# Mutating a minibinder against a RimJ/RimL family N-acetyltransferase

The starting design is a 74-residue minibinder, a short strand followed by three helices, set against a RimJ/RimL family N-acetyltransferase from Rhizobium rhizoryzae. All structures and binding changes here are computed predictions, not measurements.

Target sequence: MSMIAEPEVFRFLAGRPLNEKEAWSRLLMYMGHWSAYGYGFFAVFDRATGDYLGETGLAQFRRGIGSAFDDLDEAGWVFTRRAHGRGIAYEAASAVHVWYEQRWPKPTYCLVPAENPPSFRLADKLGYRKREDIQVMDDVTLMERDHS

Starting binder sequence: MFYIVNFFGLLLAALFGNPEVMKELRQKFKKFMKKLPKGEEFDEEEEEEFEKLFSEFMKELQELVKKYEEKKKQ

Predicted complex (target, then binder):
């Protein structure tokens, strides 16, 4: 089964468990990104139960893709199975992108593993387009969204 | 149905507002990590258990943030 988000970019919910060091470092990076940049990842919670449903946001991951993309923010998302099939991922990610664009009207990108159809569908709905002319790493597709 | 929170920014603000937040965060994080299934790959049942445990962890952190946000206003 393909994961929604790449493990290195994120995560607490991928198919590969992070060790304690990796998980702790990721938590601190998420917190620090808000301090350093004034934006980052948002968490999504169920209003009735308080359950965590997922997270989505934009961040500087400094992947070294190339000068055209090094200063752009990378969009990411991961949602629990409880959140699937309810339109939550699109509504949350869309709201975050609108919030981001109003403050930083510039293109963004995302990286989607080749065997992750749900993430391709979500990225497409958000306005991302594949950049097949750019190779980032094996089995990962770069997708780019123009600001509006 | 759901709500979106700049949770990680709020958690950082709580940390700077009260020295005990880091201690509590660290303790909750260790408790969460100890409960996780062992191994390099999770089967479907282990992934469901991971999601449950992670949701509990995030709820605890959200309550931690709320606790220190309220104290900060005094």
């Amino acid at each position: 089964m393909s994961m929604i988000a790449e493990p290195e970019v994120f995560r607490f919910l991928a198919g590969r468990p992070l060790n304690e060091k990796e998980a702790w470092s990721r938590l601190l990076m998420y917190m620090g990104h808000w301090s350093a940049y004034g934006y980052g990842f948002f968490a999504v919670f169920d209003r009735a139960t308080g359950d965590y449903l997922g997270e989505t946001g934009l961040a500087q991951f400094r992947r070294g893709i190339g000068s055209a993309f090094d200063d752009l923010d990378e969009a990411g998302w991961v949602f629990t199975r409880r959140a699937h099939g309810r339109g939550i991922a699109y509504e949350a990610a869309s709201a975050v992108h609108v919030w981001y664009e109003q403050r930083w009207p510039k293109p963004t990108y995302c990286l989607v593993p080749a065997e992750n159809p749900p993430s391709f569908r979500l990225a497409d709905k958000l306005g991302y387009r594949k950049r097949e002319d750019i190779q980032v790493m094996d089995d990962v597709t770069l997708m780019e969204r123009d600001h509006s | 149905m759901f709500y979106i929170v700049n949770f990680f920014g709020l958690l950082l603000a709580a940390l700077f507002g009260n020295p005990e937040v880091m201690k509590e965060l660290r303790q909750k994080f260790k408790k969460f990590m100890k409960k996780l299934p062992k191994g390099e790959e999770f089967d479907e049942e282990e992934e469901e258990e991971f999601e449950k445990l992670f949701s509990e962890f995030m709820k605890e952190l959200q309550e931690l943030v709320k606790k220190y946000e309220e104290k900060k206003k005094q």

The binder's strand pairs with a target strand through backbone hydrogen bonds to target Ala43 and Phe45, continuing to Arg47. Helix 1 lays hydrophobic side chains around target Met31, and helix 2 covers target Glu20, Ala23 and Trp24. Helix 3 runs past target Arg81, Tyr52 and Phe45. This design is the first template, meaning the best design so far, from which each mutant is made and against which it is judged.

1. Phe29→Val + Phe50→Tyr + Glu51→Thr. Binder Phe29 rests on target Glu20, Ala23 and Trp24, Phe50 meets target Phe12, and Glu51 forms a salt bridge and hydrogen bond with target Arg81. In the prediction, this combination seems highly unfavorable to binding, and the template stays. No reliable pose emerges. Shortening residues 29 and 51 may remove important support, but the three effects cannot be separated.

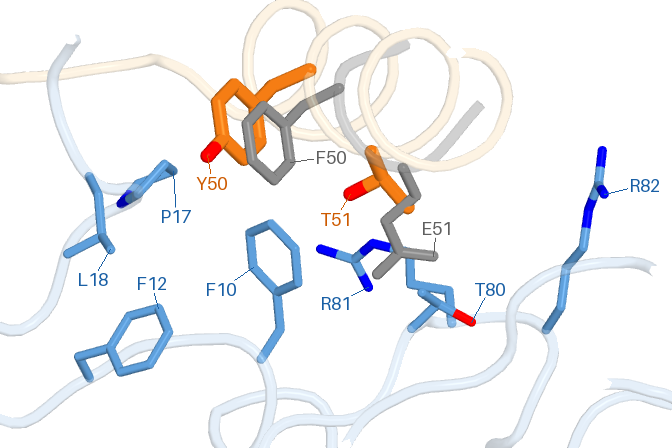
Glu51→Thr and Phe50→Tyr near target Phe12, Thr80 and Arg81, with old side chains gray, new ones orange and target residues blue. Throughout, dashed lines are the polar contacts of just the one model drawn; only those that persist from model to model count as bonds in the text.

2. Met33→Tyr + Glu44→Asp + Gln62→Arg. Binder Met33 lies against target Glu20 and Ala23, Glu44 grazes target Arg81, and Gln62 sits on target Phe45. With these mutations, the template is predicted to be outperformed, so all three carry forward. Tyr33 contacts target Asn19 and hydrogen-bonds to the backbone of target Glu20. Arg62 keeps its predecessor's packing and bonds to the backbone of target Gly50. Reaching exposed backbone with polar groups may help, though no single mutation can take the credit.

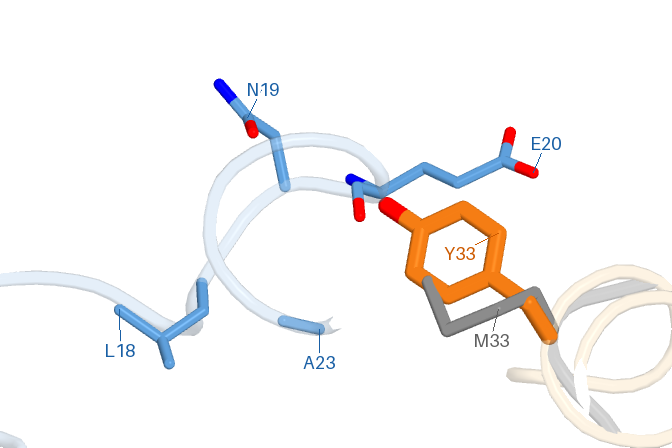
Met33→Tyr beside target Leu18, Asn19, Glu20 and Ala23.

3. Gly9→Arg + Leu11→Met + Glu41→Ile. Binder Gly9 just reaches target Trp34, Leu11 leans on target Met31, and Glu41 has no lasting partner. The trio likely makes a looser binder, as modelled, and is dropped. Arg9 settles against target Trp34, but Met11 nearly loses target Met31, and the binder's first two residues give up contacts. Those losses may outweigh the new packing.

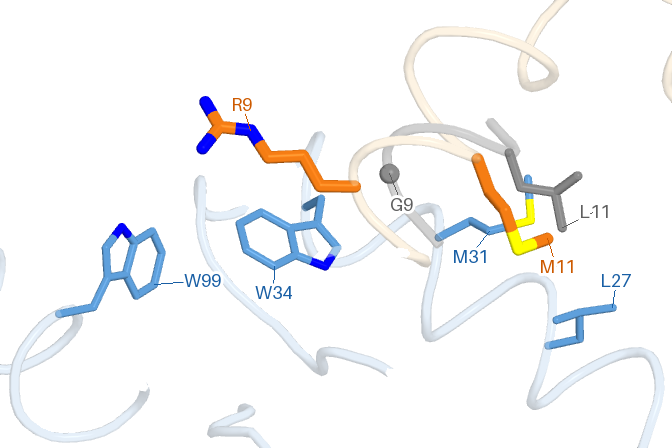
Gly9→Arg and Leu11→Met with target Leu27, Met31 and Trp34.

4. Tyr3→Glu. Binder Tyr3 pairs its backbone with target Phe45 and lies against target Phe45 and Arg47. Swap in glutamate and the design ends up a stronger predicted binder, becoming the template. The backbone bond survives while the packing disappears. An acid may suit the nearby positive charge of target Arg47, but no salt bridge appears in this structure, so the contacts leave the gain unexplained.

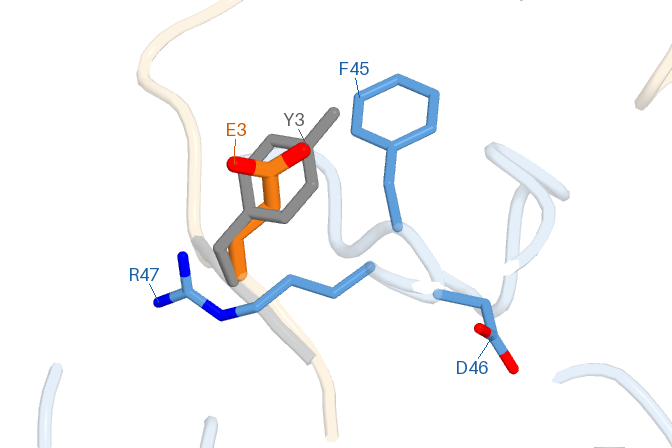
Tyr3→Glu beside target Phe45, Asp46 and Arg47.

5. Ile4→Tyr + Phe8→Ile + Glu47→Thr. Binder Ile4 touches target Phe42 and Ala92, Phe8 nestles among target Leu27, Tyr30, Met31 and Phe41, and Glu47 skims target Ser2 and Arg11. Computed affinity declines, and the template is kept. The binder shifts: Tyr4 makes only glancing contact and Ile8 holds none, although Thr47 meets target Arg81. Plausibly, tyrosine is too bulky for its site, isoleucine too short for its own, or both.

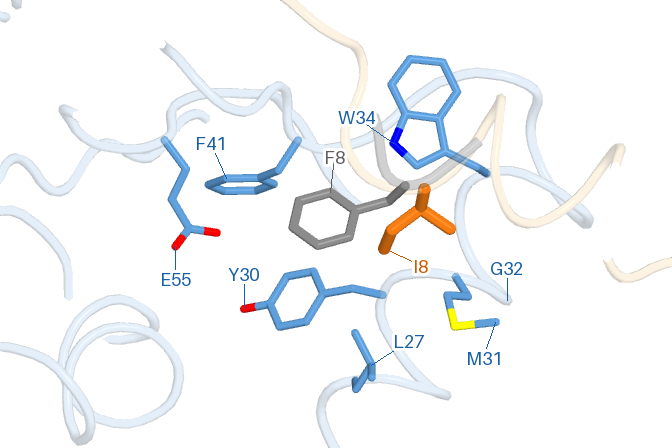
Phe8→Ile among target Leu27, Tyr30, Met31 and Phe41.

6. Gly9→Leu + Leu11→Thr + Glu41→Leu. Binder Gly9 sits at the edge of target Trp34, Leu11 covers target Met31, and Glu41 makes no steady contact. Placed in the template, these mutations appear very unfavorable to predicted binding and are discarded. In a shifted pose, Leu9 finds target Phe42, Thr11 disengages, and binder Phe8 loses target Leu27, Tyr30 and Met31. Together with mutant 3, this suggests that helix 1 needs a small residue at 9, leucine at 11, or both.

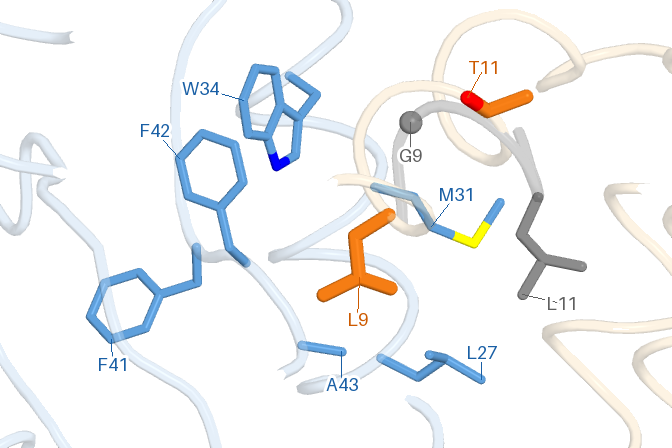
Gly9→Leu and Leu11→Thr with target Met31, Trp34 and Phe42.

7. Phe54→Met. Binder Phe54, in helix 3, rests against target Tyr52. Methionine is expected to make the binder neither tighter nor looser, so phenylalanine stays. Met54 reaches the same tyrosine, suggesting that a flexible hydrophobic chain can stand in for the ring.

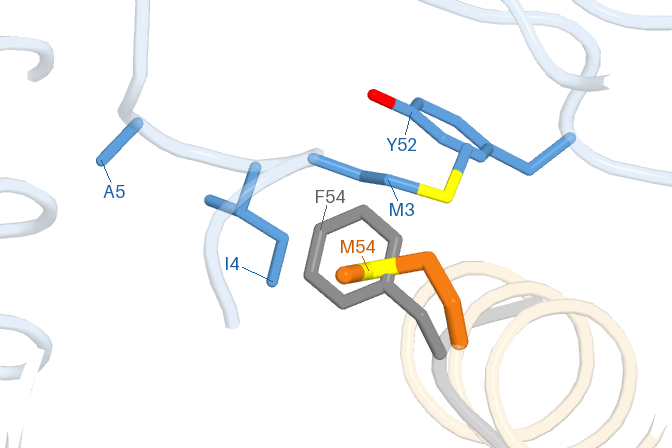
Phe54→Met near target Met3, Ile4, Ala5 and Tyr52.

8. Glu3→Arg + Glu47→Arg + Arg62→His. Binder Glu3 pairs with the backbone of target Phe45, Arg62 lies on that same residue, and Glu47 brushes target Ser2 and Arg11. Swap these in and the modelled design binds much like the template, which is retained. Arg3 keeps the backbone bond despite facing the like charge of target Arg47, His62 still meets target Phe45, and binder Arg47 has no stable partner. A negative charge at position 3 therefore looks dispensable, unless the other mutations compensate.

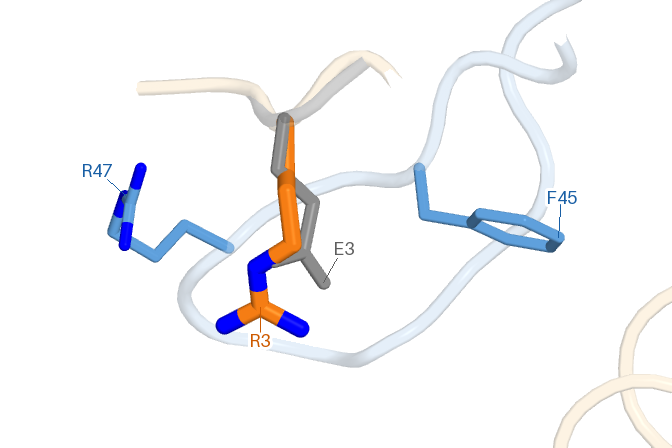
Glu3→Arg beside target Phe45 and Arg47.

9. Ser55→Thr. Binder Ser55 hydrogen-bonds to the backbone of target Tyr52. Predicted affinity holds steady, and the template is unchanged. Thr55 loses that bond and only skirts target Asp51, Tyr52, Thr80 and Arg82, so the bond probably contributes little.

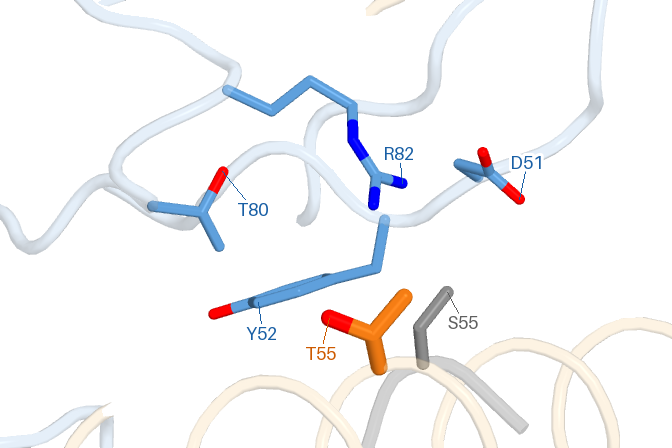
Ser55→Thr among target Asp51, Tyr52, Thr80 and Arg82.

10. Glu47→Met. Binder Glu47 has only faint contact with target Ser2 and Arg11. The mutation seems inconsequential for computed binding and is not adopted. Met47 lies along target Arg81, but packing against a flexible, charged side chain may offer little reward.

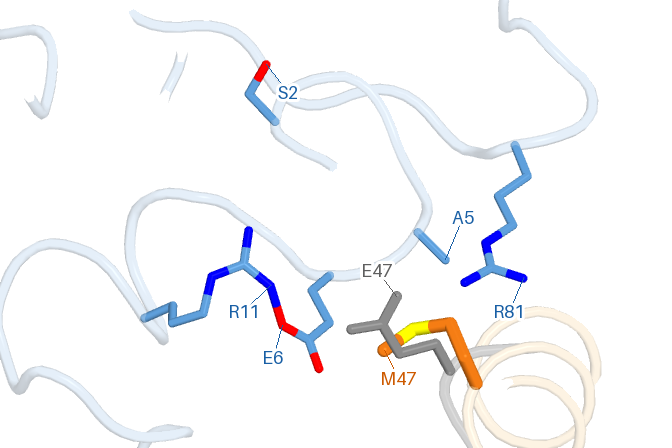
Glu47→Met near target Ser2, Arg11 and Arg81.

11. Phe2→Leu + Glu3→Gln + Phe57→Lys. Binder Phe2 fits among target Val44, Ile88, Glu91 and Ala92, Glu3 pairs with target Phe45, and Phe57 grazes target Leu27. If these go ahead, the template is predicted to remain by far the better binder, so it stays. The mutant cannot be placed with confidence. Leucine may underfill the Phe2 site, or lysine may disturb the binder's own hydrophobic packing, but neither is tested alone.

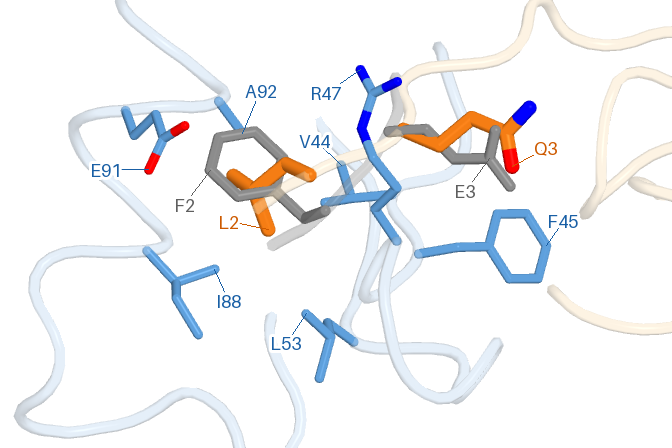
Phe2→Leu and Glu3→Gln with target Val44, Phe45, Arg47 and Ile88.

12. Phe7→Leu + Met22→Tyr + Ser55→Thr. Binder Phe7 touches target Ala43, Met22 sits on target Trp24, and Ser55 bonds to the backbone of target Tyr52. The set likely makes a tighter binder, by prediction, and joins the template. Leu7 reaches both target Ala43 and Phe45, Tyr22 stays on target Trp24, and Thr55 fits against target Asp51 and Tyr52. Since Ser55→Thr alone is neutral, the gain presumably involves position 7 or 22, perhaps in combination with it.

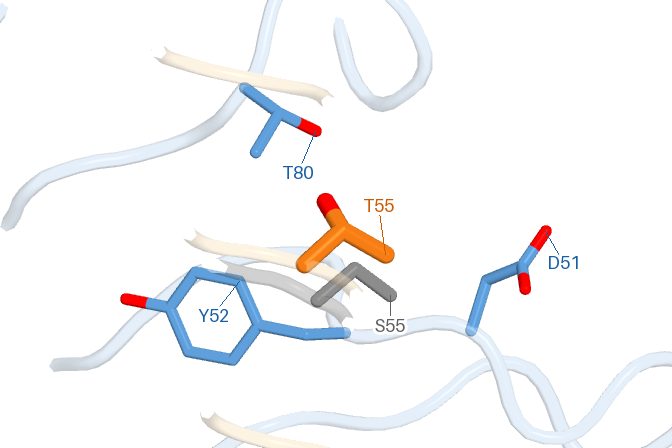
Ser55→Thr beside target Asp51, Tyr52 and Thr80.

13. Lys30→Glu. Binder Lys30 only just reaches target Glu20. Swap in glutamate and the design is expected to bind like the template, which keeps its lysine. Two acids now sit close together, but water may screen their repulsion at this edge of the interface.

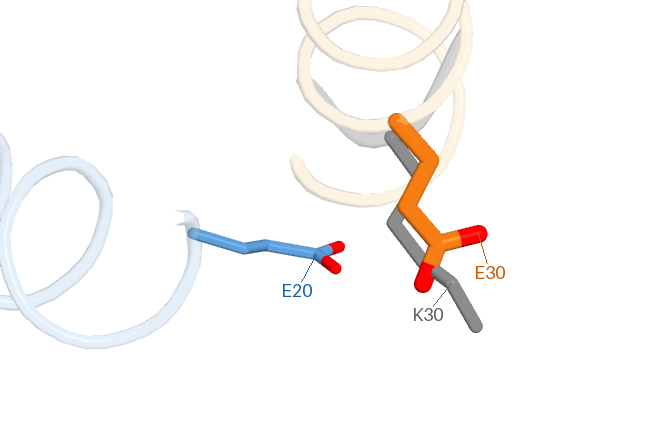
Lys30→Glu beside target Glu20.

14. Tyr22→Met + Gly39→Ala + Met58→Phe. Binder Tyr22 lies on target Trp24, Gly39 brushes target Pro17, and Met58 meets target Tyr52. For this mutant, modelled affinity declines, and the template stands. Met22 and Ala39 keep the old contacts, while Phe58 adds target Phe10, Ala43 and Phase-independent packing on Phe45. These contacts do not explain the decline. The ring may crowd its site, or alanine may strain a loop that favors glycine.

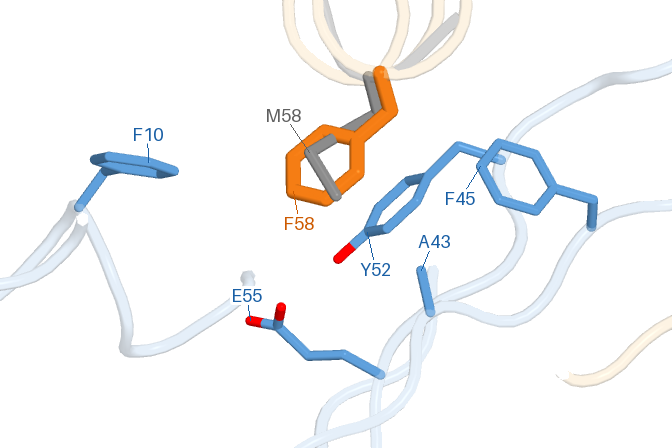
Met58→Phe among target Phe10, Ala43, Phe45 and Tyr52.

15. Phe50→Arg. Binder Phe50 now rests on target Phe10. Arginine seems to make little difference to predicted binding and is not carried forward. Arg50 forms a salt bridge with target Glu6, while binder Phe54 loses target Tyr52. The new charge pair may roughly repay the lost aromatic packing.

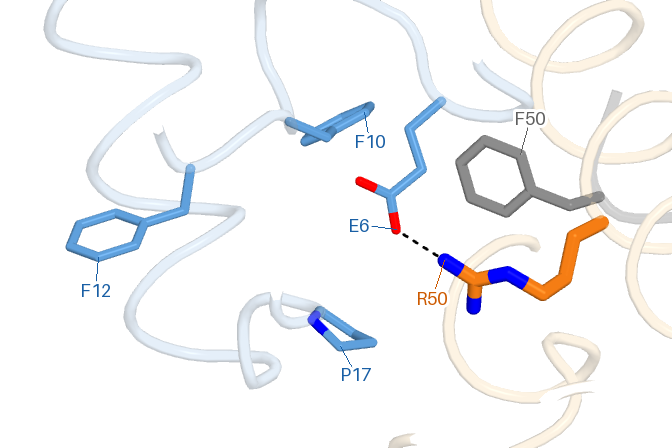
Phe50→Arg near target Glu6, Phe10 and Phe12.

16. Tyr22→Met + Tyr33→Met + Phe42→Leu. Binder Tyr22 covers target Trp24, Tyr33 bonds to the backbone of target Leu18 and Glu20, and binder Phe42 has no persistent contact. With these in place, the template is predicted to be matched, and it is kept. Met22 holds target Trp24, Met33 lies on target Glu20 and Ala23 without the hydrogen bonds, and Leu42 skims target Phe12. Neither tyrosine looks essential, which points tentatively to Leu7 in mutant 12.

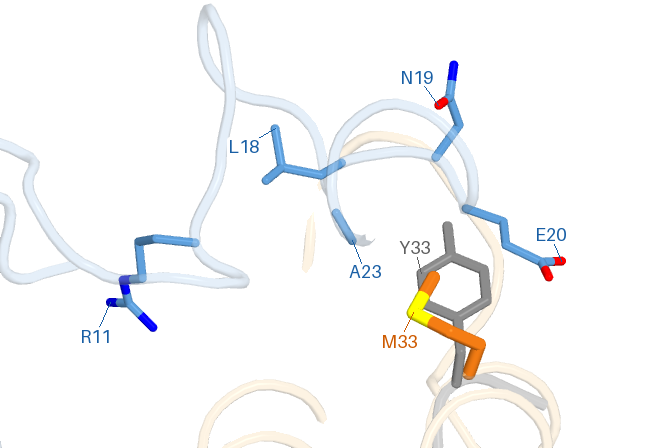
Tyr33→Met beside target Leu18, Asn19, Glu20 and Ala23.

17. Glu3→Arg + Phe29→His + Glu51→Lys. Binder Glu3 now forms a salt bridge with target Arg47, Phe29 covers target Glu20, Ala23 and Trp24, and Glu51 bonds to the backbone of target Arg81. The set likely makes a far looser binder in the prediction and is rejected. No dependable pose remains to inspect. Because Arg3 is tolerated in mutant 8, suspicion falls on a more polar ring at 29 or a positive charge facing target Arg81. Mutant 1 alters both positions too.

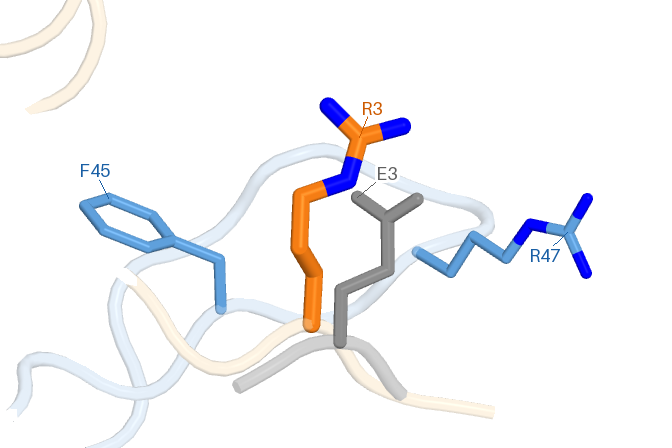
Glu3→Arg with target Phe45 and Arg47.

The best design overall is mutant 12, which carries Tyr3→Glu + Phe7→Leu + Met22→Tyr + Met33→Tyr + Glu44→Asp + Ser55→Thr + Gln62→Arg. It is predicted to bind far better than the starting design, with a confidently modelled interface.

Final binder sequence: MFEIVNLFGLLLAALFGNPEVYKELRQKFKKFYKKLPKGEEFDDEEEEEFEKLFTEFMKELRELVKKYEEKKKQ

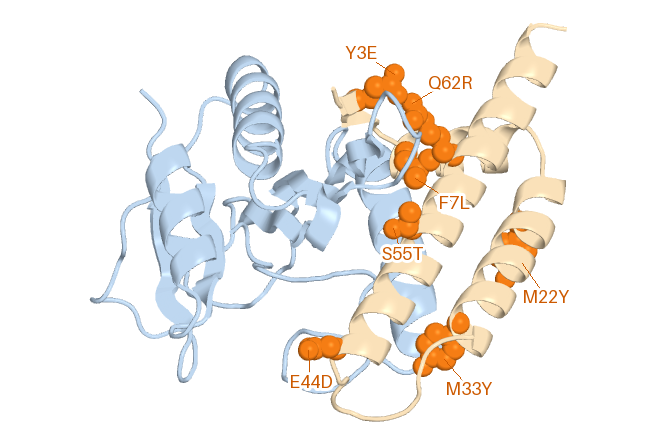
The final complex, with the target pale blue, the binder pale orange and side chains that differ from the start as orange spheres.

The predictions favor a binder that pairs its first five residues with the target backbone from Ala43 to Arg47 and supports that pairing with hydrophobic side chains. Binder Phe2 and Ile4 fill the surface around target Ala92, Phe8 and Leu11 engage target Met31, and Phe29 covers target Ala23 and Trp24. Binder Glu51 supplies an acid beside target Arg81. Every mutant that alters one of these six residues fares worse, although each carries several mutations, so their individual importance is inferred.

At binder position 3, glutamate is favored over tyrosine, and leucine appears to suit position 7. Binder positions 22 and 33 accept methionine or tyrosine, 54 accepts methionine or phenylalanine, and 30, 47 and 50 tolerate changes of charge.

The predictions argue against shrinking the binder's aromatic anchors, making them polar or replacing Glu51. They also suggest caution with larger residues at Gly9, Gly39 and Met58, and with a charge at Phe57. Extra contacts alone do not reliably improve predicted binding, especially when the strand or helix 1 loses its seating.